Client: The site on this Bacillaceae lipoprotein combines an exposed strand edge, a patch of aromatic and greasy side chains, and scattered charges. How does a 66-residue minibinder satisfy backbone hydrogen bonds, cover the grease and accommodate the charges all at once?

The target sequence is: MNKHVVFILIVTFFMFCGCTKKEIYRYEGEPLEIAVAGDKKLPRFQNIVYDYVALADLDQSDTRYDALIITRSAFPEADQDKYVPFFQSVKYPVFFYGADDFKYFAFTVEGMTIDMAKYENSPYVQGFKNLDDGTRIGWGFELPNDEKEKVDEKEMLLRIFNAINSNND

The starting binder is: SKQAAIDTIKDFLYPVLLLKKKEPPTDEEVEELGKLVESFSYDDDKGEMKYKFSPELEEIIENAPK

Consultant: Every structure and outcome here comes from prediction, and none from a binding measurement. At the start, the binder's second strand pairs with the target's strand at Arg136 and Gly138, while its first helix lies across the target's Lys103, Phe105 and Met112. Each round is compared with the parent, meaning the best design so far.

Client: Take K52Y. The binder's Lys52 hydrogen-bonds to the backbone of the target's Asp133 and rests against Gly134 and Thr135.

Consultant: It ranks lower. Tyrosine lies against the target's Leu131, Thr135 and Ile137, but the hydrogen bond is gone and the pose shifts, pulling the binder's Thr8 off Lys103 and Phe105. The added packing apparently cannot repay that.

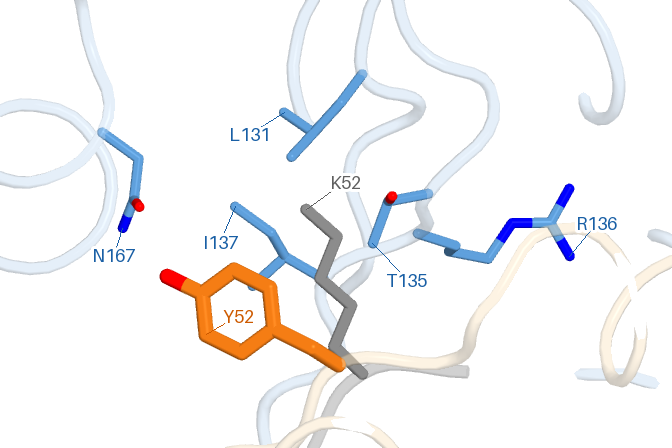
K52Y near the target's Leu131, Thr135 and Ile137, with the old binder laid onto the new pose, the old side chain gray, the new one orange and target residues blue. Only one of the repeated predictions is pictured each time, with dashes for its possible hydrogen bonds; the text counts only contacts that most of the models share.

Client: What about F12M, in the first helix? The binder's Phe12 touches the target's Phe105 and Val109.

Consultant: Predicted binding is about the same. Methionine keeps Phe105 and trades Val109 for Tyr104, so a flexible hydrophobic chain seems an adequate substitute for the ring. The parent stays.

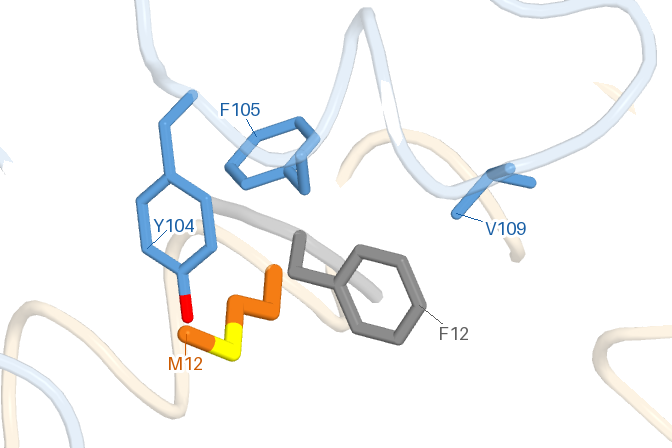
F12M beside the target's Tyr104, Phe105 and Val109.

Client: And F53R? The binder's Phe53, on the pairing strand, only grazes the target's Arg136.

Consultant: It ranks far lower, and no reliable pose emerges. So slight a contact does not explain that. The ring may support the binder's own fold, or a positive charge may be unwelcome beside Arg136.

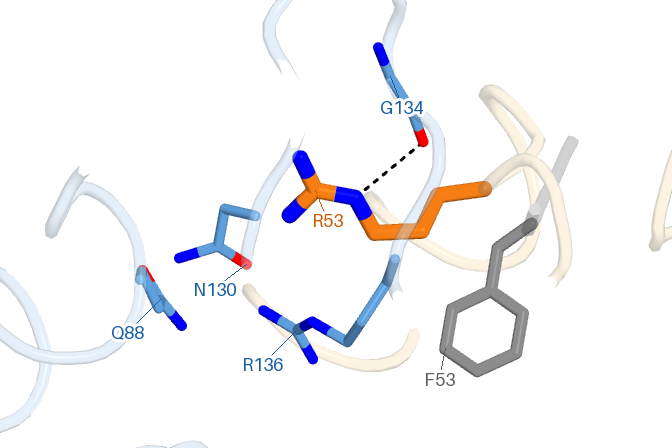
F53R with the target's Gln88, Asn130, Gly134 and Arg136.

Client: How does T8D fare? The binder's Thr8 hydrogen-bonds to the target's Lys103 and leans on Phe105.

Consultant: The swap is predicted to boost binding and enters the parent. Aspartate gives up Phe105 but forms a salt bridge with Lys103, and the binder's Phe12 now reaches Met112. Charge pairing probably suits this lysine better than a neutral hydroxyl does.

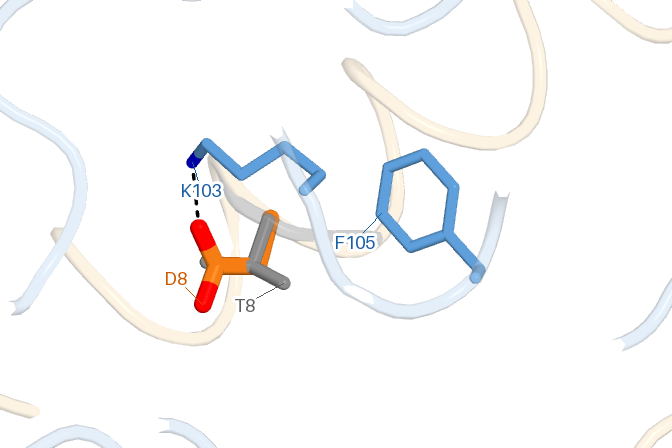
T8D next to the target's Lys103 and Phe105.

Client: Consider E48R. The binder's Glu48 sits against the target's Trp139 and hydrogen-bonds to it and to Asn167.

Consultant: The modelled interaction gets weaker. Arginine lies along Ile137 and Trp139 and bonds to the backbone of Ser166, while the binder's Lys46 pairs with Asp169. Losing the glutamate's hydrogen bonds may outweigh those gains in this parent.

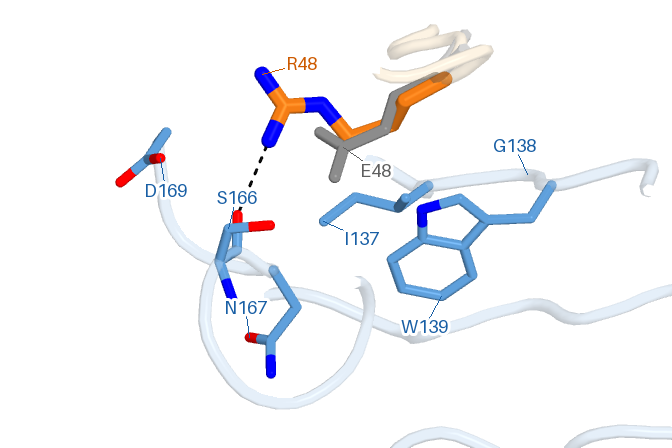
E48R among the target's Ile137, Trp139, Ser166, Asn167 and Asp169.

Client: What does F12H do? The binder's Phe12 now contacts the target's Phe105, Val109 and Met112.

Consultant: It makes a far poorer predicted binder. Histidine keeps Phe105, and touches and hydrogen-bonds to Tyr104, but leaves Val109 and Met112. In these surroundings, a smaller, polar ring seems to cover the greasy patch less well.

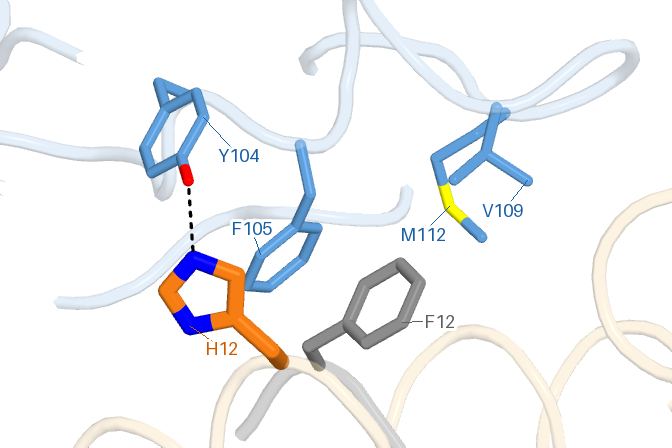
F12H with the target's Tyr104, Phe105, Val109 and Met112.

Client: Then D11S. The binder's Asp11 forms a salt bridge with the target's Lys103 and touches Tyr119.

Consultant: The ranking holds about level, and the parent is kept. Serine touches both residues without the salt bridge. Perhaps the binder's Asp8 already gives Lys103 the partner it needs.

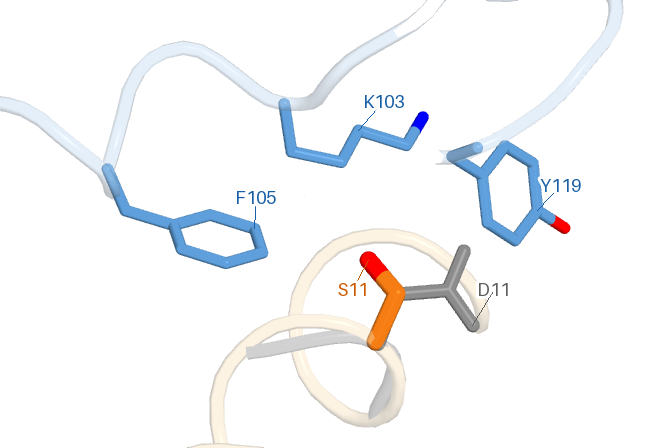
D11S near the target's Lys103, Phe105 and Tyr119.

Client: And P65G? The binder's Pro65, in the tail, rests on the target's Glu110.

Consultant: Predicted binding is stronger, so Gly65 joins Asp8 in the parent. Glycine hardly reaches Glu110, while the binder's Leu18 gains contact with Met116. A looser tail might let the helix settle, though the contacts give no firm explanation.

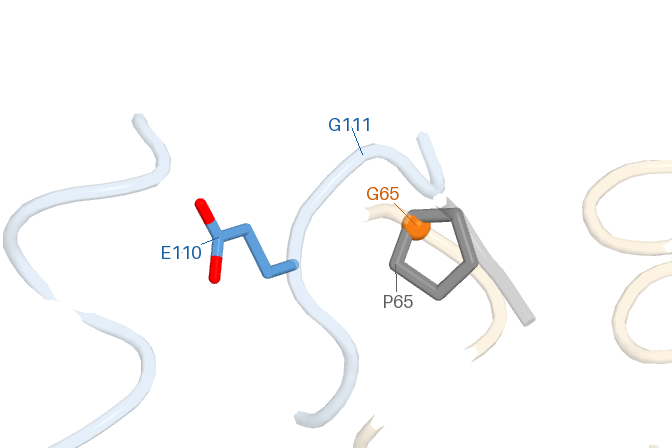
P65G beside the target's Glu110 and Gly111.

Client: What of D8E, E58L and I61L together? The binder's Asp8 and Glu58 form salt bridges with the target's Lys103 and Arg136 respectively, and its Ile61 touches Val109.

Consultant: The trio is predicted to diminish binding. Glu8 finds no lasting contact, Leu58 lies on Thr135 and Arg136 without a charge to offer, and Leu61 only brushes Val109. The pose shifts, and the binder's Asp11 loses its bridge to Lys103 too. Lost charge pairing is a plausible cause, but no single swap can be blamed.

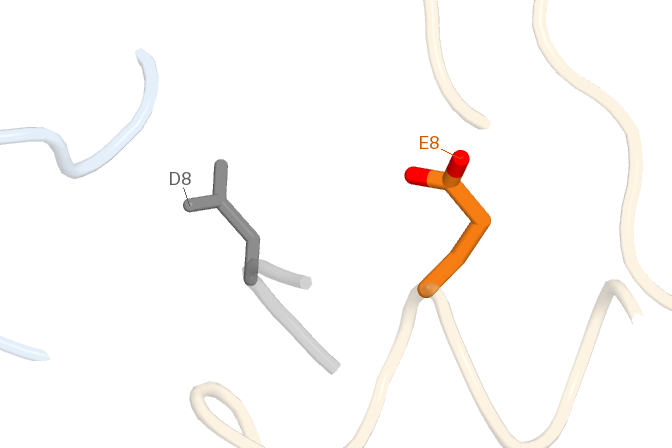
D8E, with the old binder laid onto the new pose and no target residue near enough to draw.

Client: Suppose F12H goes into the parent with Gly65. The binder's Phe12 still covers the target's Phe105, Val109 and Met112.

Consultant: It ranks lower. Histidine sits against Lys103, Tyr104 and Phe105, again leaving Val109 and Met112, and the binder's Asp11 loses its salt bridge. Poorer coverage of the hydrophobic patch is once more a likely cost.

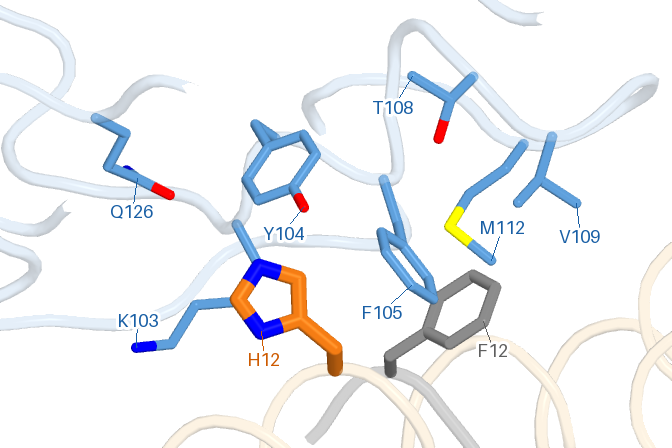
F12H amid the target's Lys103, Tyr104, Phe105, Val109 and Met112.

Client: And E48R in that same parent? The binder's Glu48 touches the target's Ile137 and Trp139, and hydrogen-bonds to Trp139 and Asn167.

Consultant: Predicted binding is essentially unchanged, so the parent stands. Arginine keeps the packing and bonds to the Ser166 backbone instead. The exchange looks even here, though the contacts do not show why it costs more in the earlier parent.

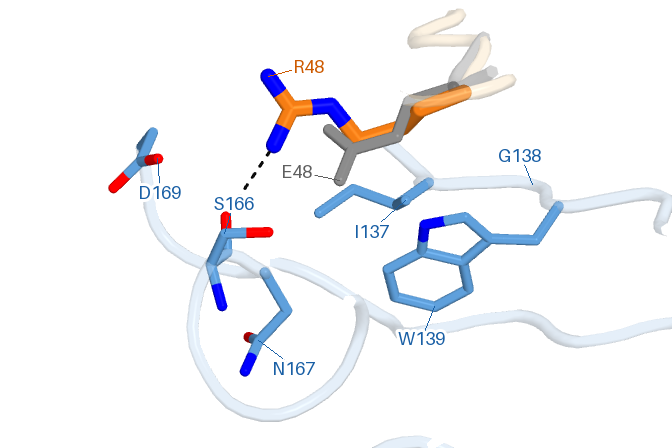
E48R against the target's Ile137, Trp139, Ser166 and Asn167.

Client: Now combine F12H, P15D and E48R. The binder's Phe12 and Glu48 have the contacts just described, and its Pro15 touches the target's Met112 and Met116.

Consultant: This is a better predicted binder, and all three swaps pass into the parent. His12 holds Phe105 and, this time, Met112. Asp15 touches Met112, Ala117 and Tyr119 and hydrogen-bonds to that tyrosine, while Arg48 bonds to the Ser166 backbone. The binder's Ile9 also gains Phe105, and its Lys46 pairs with Asp169. Replacing a proline inside a helix may reseat it to suit histidine, but P15D is not tested alone, so the credit belongs to the combination.

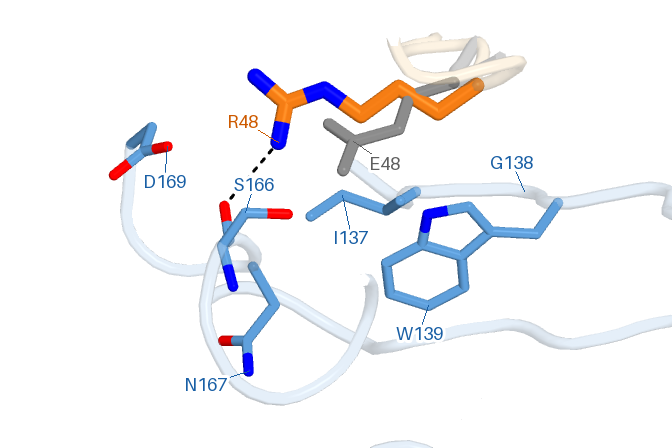
E48R with the target's Ile137, Trp139, Ser166 and Asp169.

Client: How about D8Y, R48D and M49F? The binder's Asp8 pairs with the target's Lys103 and touches Phe105. Its Arg48 contacts Ile137, Trp139 and Ser166, and its Met49 bonds backbone to backbone with Gly138.

Consultant: The set ranks about the same and is not kept. Tyr8 spreads over Lys103, Tyr104, Phe105, Tyr119, Pro123 and Gln126, hydrogen-bonding to Gln126 and the Tyr104 backbone. The binder's Asp15 picks up a salt bridge to Lys103. Asp48 loses Ser166, and Phe49 preserves the strand pairing. Gains and losses may cancel.

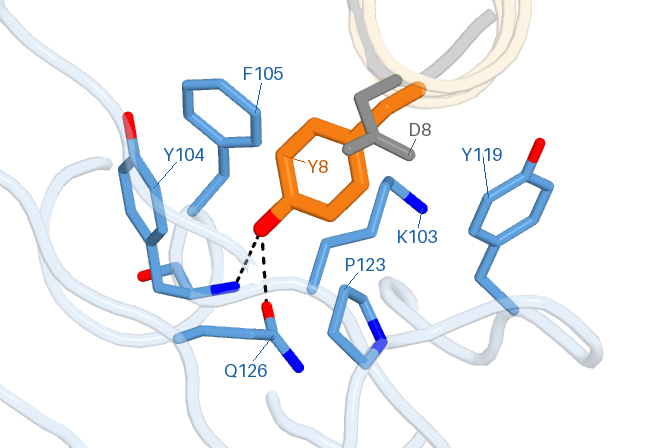
D8Y among the target's Lys103, Tyr104, Phe105, Tyr119, Pro123 and Gln126.

Client: What happens with Y51N? The binder's Tyr51 hydrogen-bonds to the target's Tyr104, lies against Arg136 and pairs with that arginine's backbone.

Consultant: It ranks far lower, with no dependable pose. Asparagine is polar, but probably too short to both fill the ring's space and reach Tyr104.

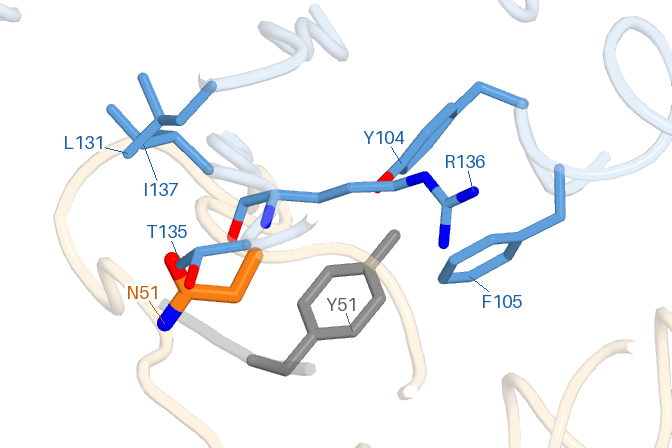
Y51N laid onto the earlier design's pose, near the target's Tyr104, Phe105 and Arg136.

Client: And L18M? The binder's Leu18 touches the target's Met116.

Consultant: The modelled interaction is much the same, and the parent is retained. Methionine makes no persistent target contact, which suggests this peripheral touch contributes little.

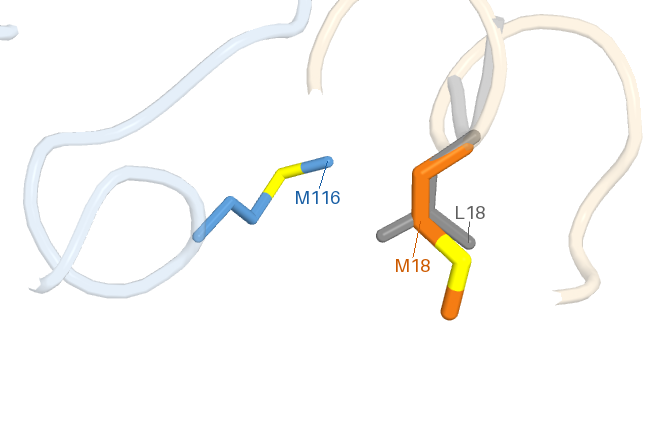
L18M near the target's Met116.

Client: Take Y51I, again replacing the binder tyrosine that links the target's Tyr104 and Arg136.

Consultant: Predicted binding is weaker. Isoleucine keeps the backbone pairing and packing with Arg136, but cannot hydrogen-bond to Tyr104, and the binder's Glu58 loses its salt bridge to Arg136. A strand-friendly hydrophobe seems to do only part of tyrosine's job.

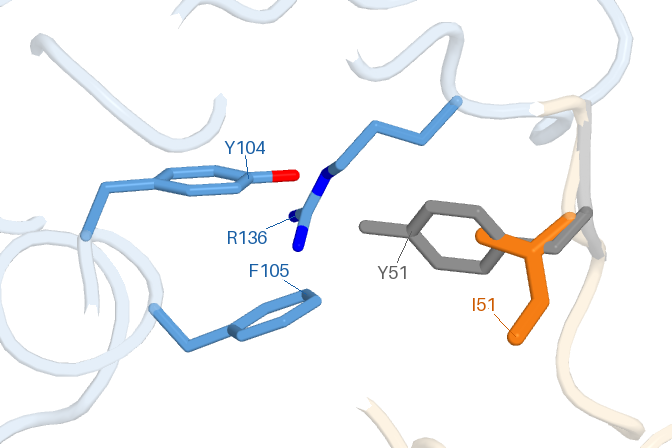
Y51I with the target's Tyr104, Phe105 and Arg136.

Client: What about L18V, L19I and K50R? The binder's Leu18 touches the target's Met116, its Leu19 covers Gly111, Met112 and Met116, and its Lys50 lies on Ile137.

Consultant: The modelled interaction gets much weaker. Val18 has no stable contact, Ile19 loses Gly111, and Arg50 merely skims Ile137 and its surroundings. The binder's Ile9 and Asp11 also come away from Phe105 and Tyr119. Beta-branched residues may unsettle the helix, but their effect cannot be separated from the arginine's.

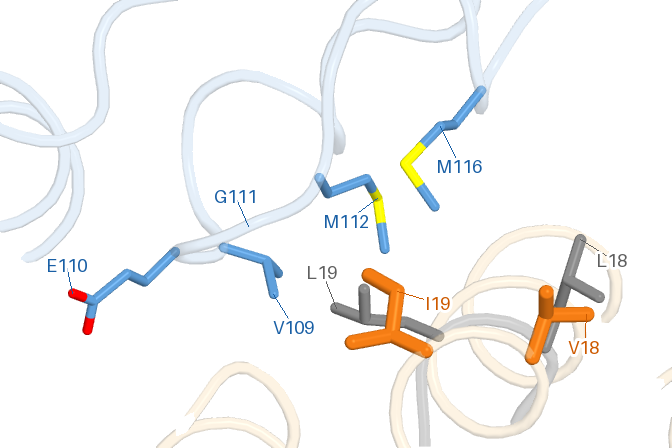
L19I and L18V near the target's Gly111, Met112 and Met116.

Client: And Y51W? The binder's Tyr51 still has its bond to the target's Tyr104 and its hold on Arg136.

Consultant: It is a far poorer predicted binder. Tryptophan keeps the backbone pairing and touches Phe105, Arg136, Ile137 and Gly138, yet the Tyr104 bond disappears. The binder's Ile9 and Asp11 lose Phe105 and Tyr119, so the larger ring probably displaces the helix.

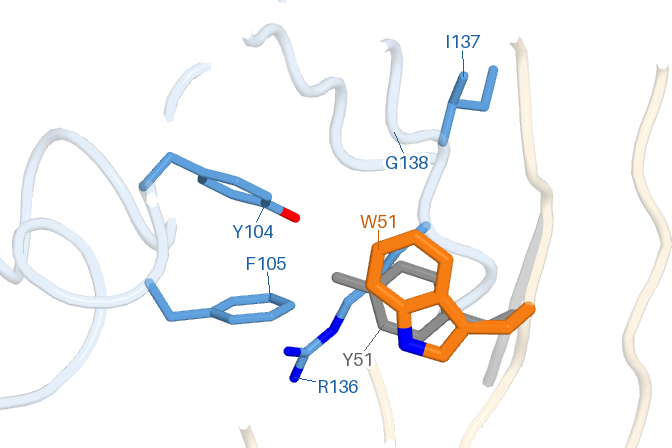
Y51W against the target's Tyr104, Phe105, Arg136, Ile137 and Gly138.

Client: Which design comes out best overall?

Consultant: The parent carrying T8D, F12H, P15D, E48R and P65G. It ranks far higher than the start, and its interface is predicted with confidence.

Its sequence is: SKQAAIDDIKDHLYDVLLLKKKEPPTDEEVEELGKLVESFSYDDDKGRMKYKFSPELEEIIENAGK

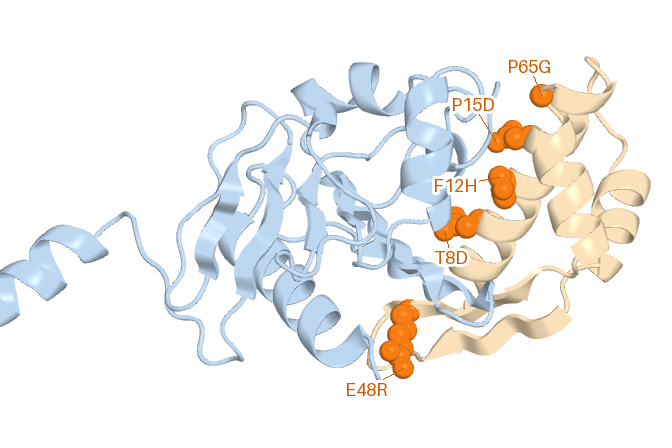
The whole final complex, with the target pale blue, the binder pale orange and side chains that differ from the start as orange spheres.

Client: So what does this target want from a binder?

Consultant: The predictions favor a strand paired with the target's Arg136 and Gly138. Tyrosine at binder position 51, reaching Tyr104, outranks the smaller, branched and larger replacements tried. Lys52 and Phe53 are worth keeping beside it, while position 48 can take glutamate or arginine, depending on context.

On the helix, they favor aspartate at binder position 8 facing the target's Lys103, and leucine kept at 19 over Met112 and Met116. Position 12 suits phenylalanine or methionine against Phe105, with histidine favored only alongside Asp15 and Arg48. Positions 11 and 18 look tolerant, and glycine is preferred to proline at 65.

They argue against arginine at 53, histidine alone at 12, and combinations that strip the salt bridges to the target's Lys103 and Arg136. Extra contacts are no guarantee of stronger predicted binding, especially when they pull the helix from its seat.